# Editing a nanobody against a Chloroflexota oxidoreductase

The target was a TIGR03618 family F420-dependent PPOX class oxidoreductase from a Chloroflexota bacterium, and the binder was a 116-residue nanobody.

Target sequence: MQTDLRPEDLADLLEQPLIGVLATRRADDTILLSPVWWEWRDGGFNVWAEAEDNGKVRHIRRDSRVSFVMANQDWPYKGLEIRADATVSTTDFYGVLRRTADRFLGTEEAEAMVASHAEGVVIRIQPGHVRGWSYEDEV

Starting nanobody: EVQLVESGGGLVQAGGSLRLFCAASGFTFSKHLIAWLRQAPGKRREWVALINRKGKLVYADSVKDRFTISRDNAKNTVSLQMNSLKPEDTAIYFCARFSEGGFSLWGQGTQVTVSS

Predicted starting complex, target first:
Amino acid sequence: MQTDLRPEDLADLLEQPLIGVLATRRADDTILLSPVWWEWRDGGFNVWAEAEDNGKVRHIRRDSRVSFVMANQDWPYKGLEIRADATVSTTDFYGVLRRTADRFLGTEEAEAMVASHAEGVVIRIQPGHVRGWSYEDEV
Amino acid sequence: EVQLVESGGGLVQAGGSLRLFCAASGFTFSKHLIAWLRQAPGKRREWVALINRKGKLVYADSVKDRFTISRDNAKNTVSLQMNSLKPEDTAIYFCARFSEGGFSLWGQGTQVTVSS
């Protein structure tokens, strides 16, 4: 197993439509785990979210510390964990929504998703502490 | 506990109408984007219609002006009125709840068969 890999070493993993898990902190310091769509873009991760009635957005605005992980399910196994401070903005919301929906669902479904959302936010995760691994050397 | 159950499928002649229902238990529809999808034999699953949390309706081009999605918050149901049915509409129809990580809940599906 290769360890200490960075996102740049895992380009094939980052191209796959994998569900990511985003960890955010509740007010009582317990953790919320949210399965999310994501993209790797401009040296970081973007996660779109609904702006209203959204626990993970509320948690990040109070405490920006997040953990984020994805891994493939087929041999050889690879994965990436990020620990970072996330930010929330409206920048490029429709772009992130369209690109992630296209990747995970397809083009027609992406247009339906964009048409159905009048507003939203983007959670931006710039890599801080990174932990990447790969079993590629055992194939 | 948390589930979706479709009903109202059946056999209908071309040009006819059918109404599908999706009932939720364990959650409220008004808090979620709900979609109808369909899958014909040998084809990929495709979306048909959706209703978002604010009540906005979106339709696939192939069903626009023939199908109407609606939500009944008092009954916690979503329905799909299908008019002017064609043999090409023959499929298993699913209702599904969408979340930011994809479709988080699916029904078992209901068969619609349109005879010529």

Residues are numbered sequentially along each chain, not by an antibody scheme. All structures and binding effects here are predictions, not experimental findings.

The site had two main parts. A helical stretch of the target, from Leu105 to Ser116, faced binder residues Leu33, Trp47, Leu50, Val58 and Phe103. Beside it, the target's strands and loops around Trp37 and Trp48 met the nanobody's CDR3 loop, while its acidic Glu50, Glu52 and Asp53 paired with basic residues in CDR2.

Each mutant was built on and compared with the baseline, the best design up to that point.

## 1. Glu100Phe

Relative to the starting design, Glu100Phe weakened the predicted association with the target. In CDR3, Glu100 had formed a salt bridge with target Lys56, packed against Trp48 and Ala49, and hydrogen-bonded to Asn54 and the backbones of Trp37 and Glu50. The mutant could not be placed reliably, but a phenyl ring offers neither charge nor hydrogen-bonding oxygens, which probably mattered here.

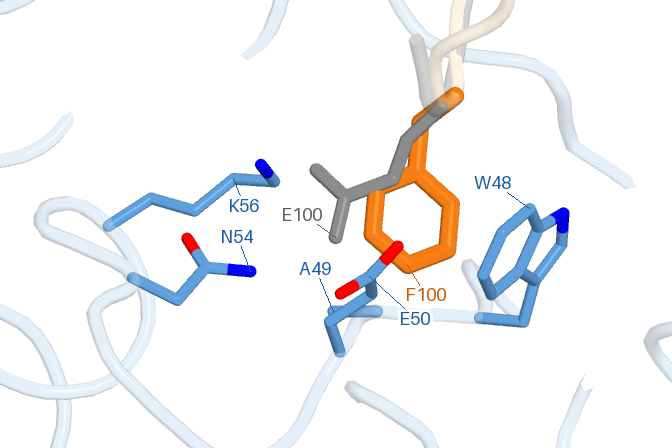
Glu100Phe laid onto the earlier pose, with the old side chain in gray, the new one in orange, and target Trp48, Ala49, Glu50, Asn54 and Lys56 in blue. Throughout, dashed lines are the polar contacts of just the one model drawn; the description keeps to bonds found in a majority of the models.

## 2. Phe103Tyr

The computed effect of Phe103Tyr on binding was strongly favorable, and it became the baseline. This CDR3 phenylalanine had rested against target Leu105. Tyrosine lay against Glu109 and Met113 and hydrogen-bonded to Glu109, suggesting that the hydroxyl added a polar anchor while the ring still covered the helix.

Other contacts shifted too. Binder Leu50 reached target Met113, and the backbone of binder Asp61 bonded to target Glu108, although this brought two negative charges close. Binder Lys56 lost its hydrogen bond to target Ala115.

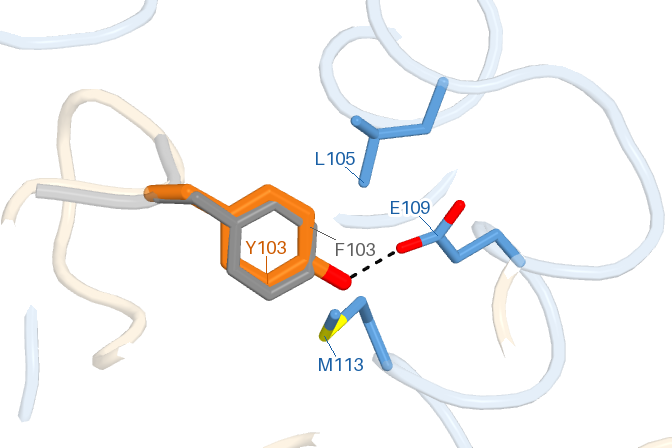
Phe103Tyr beside target Leu105, Glu109 and Met113.

## 3. Gly102Pro

The Gly102Pro mutant fell far short of the baseline in modelled binding. Gly102, in CDR3, had only grazed target Trp37, and the mutant had no dependable pose. With so little direct contact to lose, the likelier problem was that proline restricted the loop's shape.

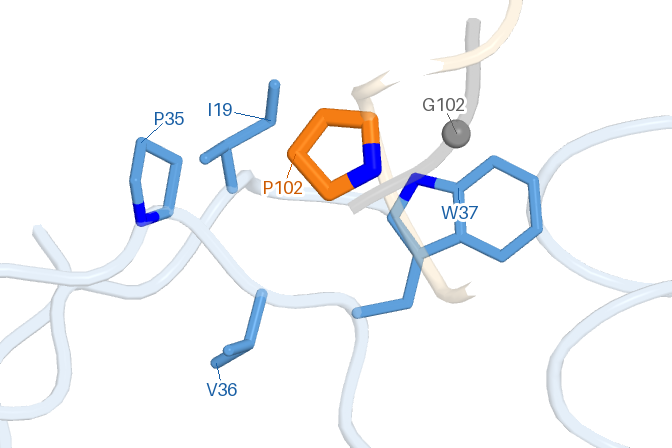
Gly102Pro with target Ile19, Pro35, Val36 and Trp37.

## 4. Leu33Tyr + Leu50Asn

Against the baseline, Leu33Tyr + Leu50Asn lost on predicted binding. In CDR1, tyrosine turned Leu33's glancing contacts with target Met113 and His117 into packing. In CDR2, however, Leu50 had covered target Ala112, Met113 and Ser116, whereas asparagine only brushed Ala112 and Ser116. Binder Asp61 also lost its hydrogen bond. A polar amide may have suited this largely nonpolar patch poorly, though neither edit was tested alone.

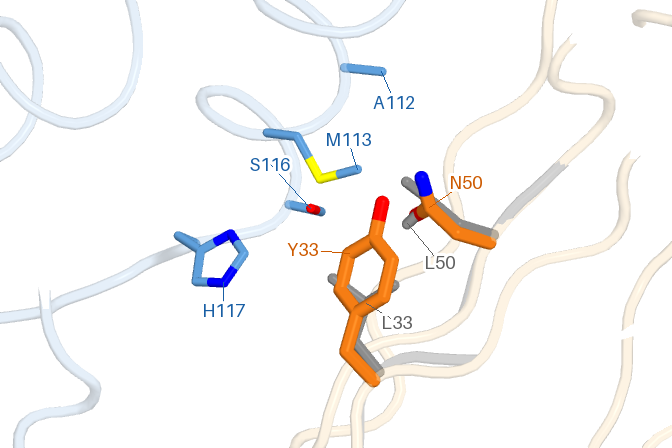
Leu33Tyr + Leu50Asn near target Ala112, Met113, Ser116 and His117.

## 5. Leu33Pro

Leu33Pro weakened the modelled association relative to the baseline. Leucine's light contacts with target Met113, Ser116 and His117 gave way to an equally light one with Glu50. Binder Trp47 also stopped packing against target Glu108, as did binder Leu50 against Ala112 and Ser116. Proline may therefore have unsettled how its neighbors sat on the helix.

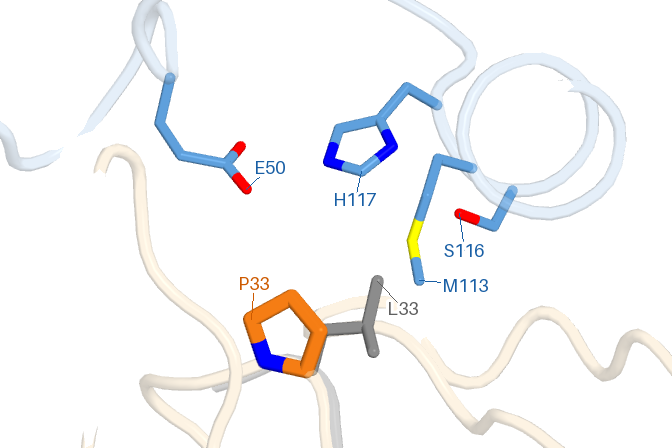
Leu33Pro with target Glu50, Met113, Ser116 and His117.

## 6. Glu100Lys

The predicted effect of Glu100Lys on binding was strongly unfavorable. The nanobody took a different pose, in which Lys100 kept none of glutamate's contacts and found no lasting replacement. In the old pose, its positive charge would have faced target Lys56, a plausible reason for the move.

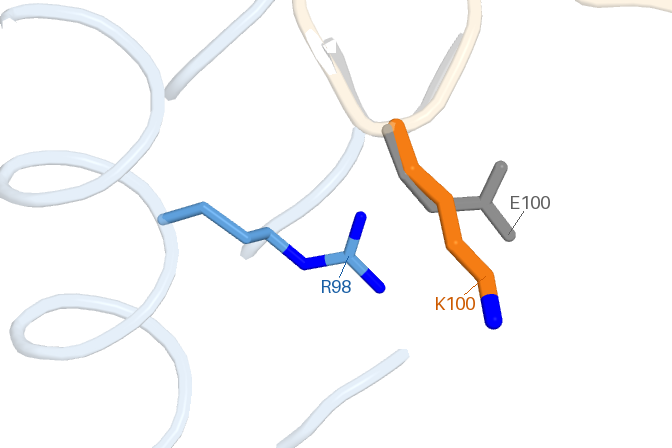
Glu100Lys with the old binder laid onto the new pose, showing target Arg98.

## 7. Glu100Asp + Tyr103Leu

The Glu100Asp + Tyr103Leu mutant greatly underperformed the baseline in computed binding, and its placement was uncertain. Aspartate kept the charge but, being one carbon shorter, may not have reached target Asn54 and Lys56. Leucine could not reproduce tyrosine's hydrogen bond to target Glu109. Either edit, or both, could have been responsible.

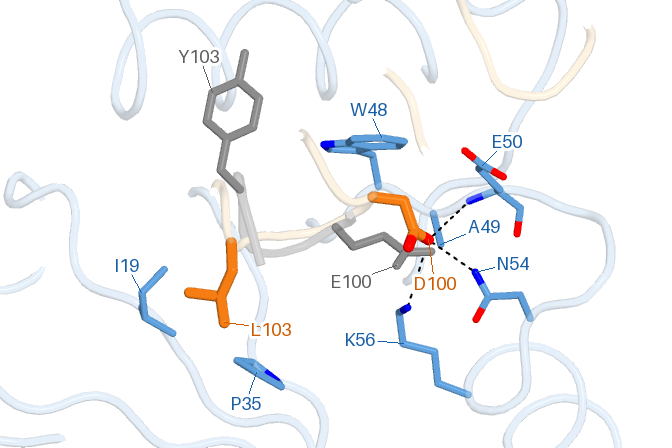
Glu100Asp + Tyr103Leu with target residues including Trp48, Glu50, Asn54 and Lys56.

## 8. Arg53Gln + Tyr103Met

Arg53Gln + Tyr103Met was predicted to lose heavily to the baseline on binding. In CDR2, Arg53 had formed salt bridges with target Glu50 and Asp53 and bonded to the backbone of Glu52. Glutamine removed the charge facing this acidic loop, while methionine removed Tyr103's ring and hydroxyl. No reliable pose emerged, and the costs of the two edits could not be separated.

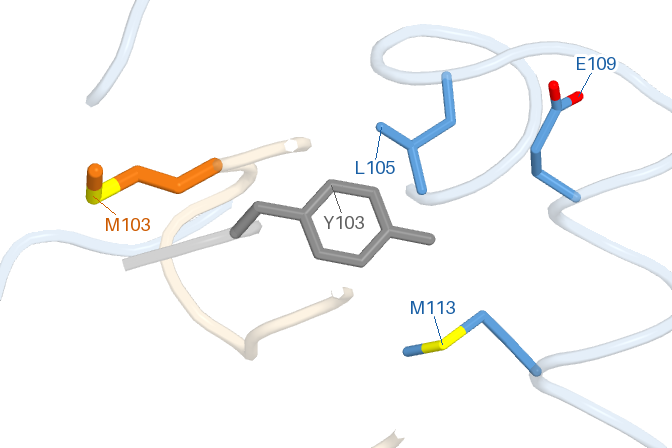
The Tyr103Met edit beside target Leu105, Glu109 and Met113.

## 9. Leu50Trp + Glu100Asp

Relative to the baseline, Leu50Trp + Glu100Asp sharply weakened the predicted association. Tryptophan may have crowded the target helix where leucine had fitted against Ala112 and Met113, and aspartate may have strained the polar network around target Lys56. Without a trustworthy pose, both explanations remained conjecture.

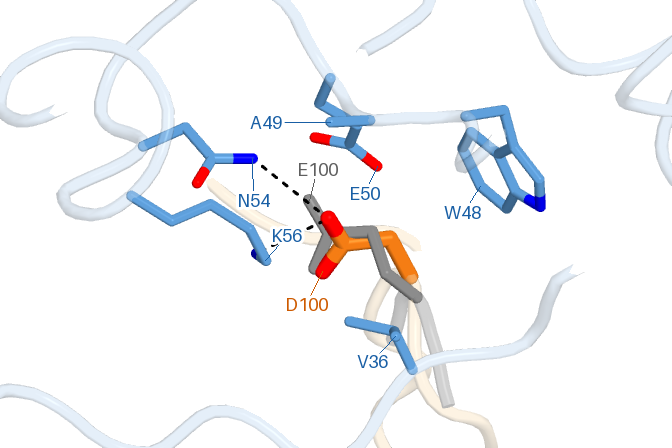
The Glu100Asp edit with target residues including Trp48, Ala49, Asn54 and Lys56.

## 10. Glu100Leu + Gly101Asn

The modelled effect of Glu100Leu + Gly101Asn on binding was highly unfavorable, and the pose was unresolved. Leucine could not make glutamate's polar side-chain contacts. Next door in CDR3, Gly101 had hydrogen-bonded through its backbone to target Pro35 and Trp37, a close approach that a larger residue might have hindered.

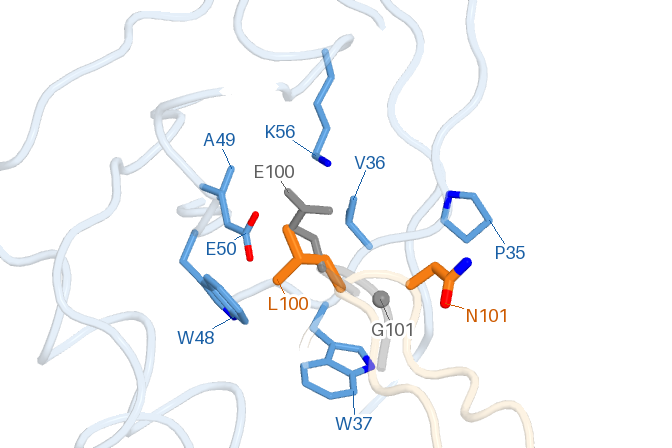
Glu100Leu + Gly101Asn with target residues including Pro35, Trp37, Trp48 and Lys56.

## 11. Glu100Leu

Glu100Leu alone trailed the baseline by a wide margin in predicted binding, again with no reliable placement. The previous mutant's drop therefore needed no contribution from Gly101Asn. Leucine could in principle pack against target Trp48 and Ala49, but that apparently could not replace the bonds to Asn54 and Lys56.

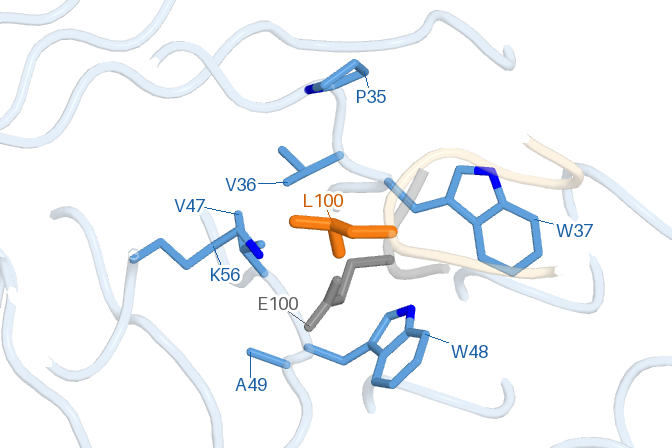
Glu100Leu laid onto the earlier pose, with target residues including Trp37, Trp48, Ala49 and Lys56.

## 12. Leu57Thr + Ser104Gln

Leu57Thr + Ser104Gln beat the baseline on predicted binding, and both edits were carried forward. Position 57 in CDR2 made no persistent target contact before or after. In CDR3, Gln104 reached target Pro35, where serine had had no steady partner. Binder Glu100 also gained packing against target Val36, while binder Leu50 lost it against Ser116. The contacts pointed to glutamine's longer reach, but a contribution from Thr57 could not be excluded.

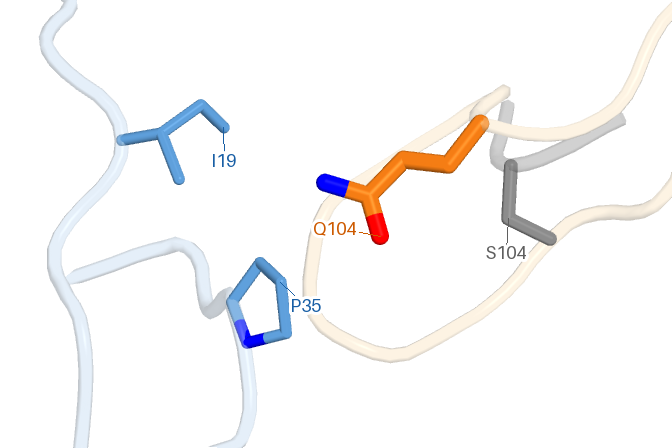
The Ser104Gln edit beside target Ile19 and Pro35.

## 13. Gln104Met

Relative to the new baseline, Gln104Met weakened the computed association. Methionine still lay against target Pro35, so that contact did not explain the difference. Binder Glu100 lost its packing against target Val36, hinting that glutamine had helped position the loop.

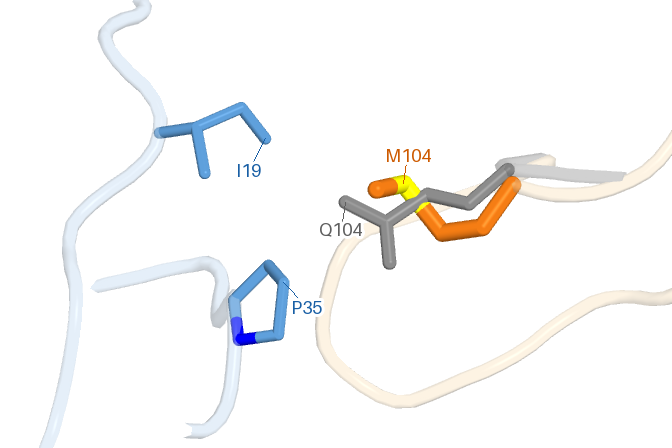
Gln104Met beside target Ile19 and Pro35.

## 14. Lys56Tyr + Gly102Met

The expected effect of the binder edits Lys56Tyr + Gly102Met on binding was strongly unfavorable. Both positions went from marginal contact to packing, Tyr56 in CDR2 against target Ala115 and Met102 against target Pro35. However, binder Arg53 lost both salt bridges and its hydrogen bond to the acidic loop, and binder Glu100 came close to the like-charged target Glu50. These changes probably outweighed the new packing, though neither edit could be singled out.

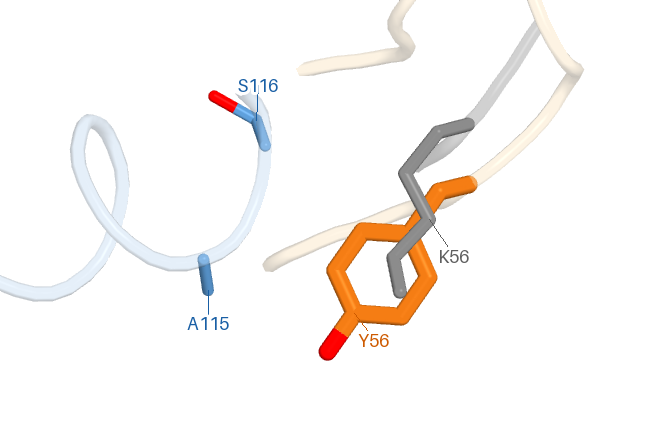
The binder's Lys56Tyr edit beside target Ala115 and Ser116.

## 15. Asn52Gln

The Asn52Gln mutant roughly matched the baseline in predicted binding and was not kept. In CDR2, Asn52 had hydrogen-bonded to the backbone of target Ser116. Glutamine instead packed against Ser116 and bonded to His117, while binder Arg53 lost its salt bridge to target Glu50. The gains and losses seemed to cancel.

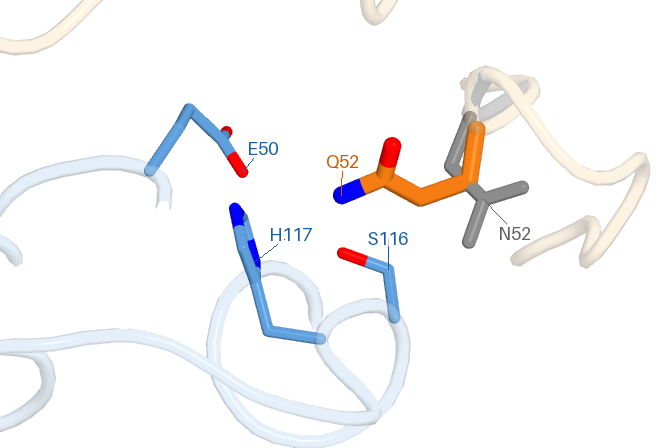
Asn52Gln with target Glu50, Ser116 and His117.

## The resulting design and its lessons

The best design carried Leu57Thr + Phe103Tyr + Ser104Gln. It had a confidently modelled interface and was predicted to bind far better than the starting nanobody.

Final sequence: EVQLVESGGGLVQAGGSLRLFCAASGFTFSKHLIAWLRQAPGKRREWVALINRKGKTVYADSVKDRFTISRDNAKNTVSLQMNSLKPEDTAIYFCARFSEGGYQLWGQGTQVTVSS

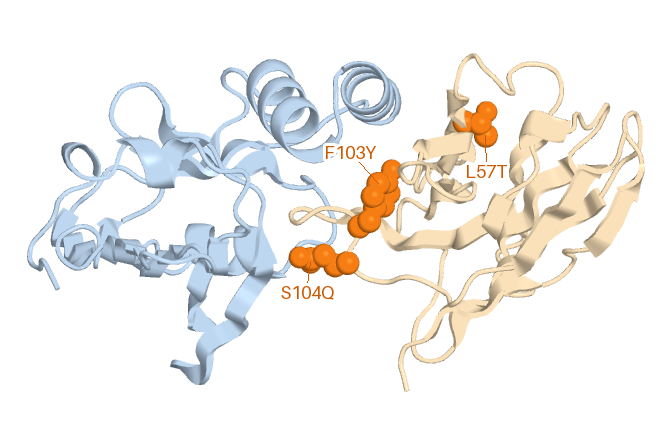
The whole final complex, with the target in pale blue, the binder in pale orange and the side chains that differ from the start as orange spheres.

The predictions favored a binder anchored by CDR3: glutamate at 100 for target Asn54 and Lys56, tyrosine at 103 for Glu109 and Met113, and glutamine rather than methionine at 104 beside Pro35. The best design also kept its aromatic Phe98 against target Trp37 and Trp48, and its glycines at 101 and 102. Outside CDR3, its nonpolar Trp47, Leu50 and Val58 covered the helix, while its positive Arg53 and Lys54 faced the acidic loop. Either asparagine or glutamine served at 52.

The predictions argued against hydrophobic or positive residues at binder position 100 and against proline at 33 or 102. More tentatively, since these came only in paired edits, they disfavored shortening Glu100, replacing Leu50 or Tyr103, neutralizing Arg53, and adding bulk at the expense of existing salt bridges.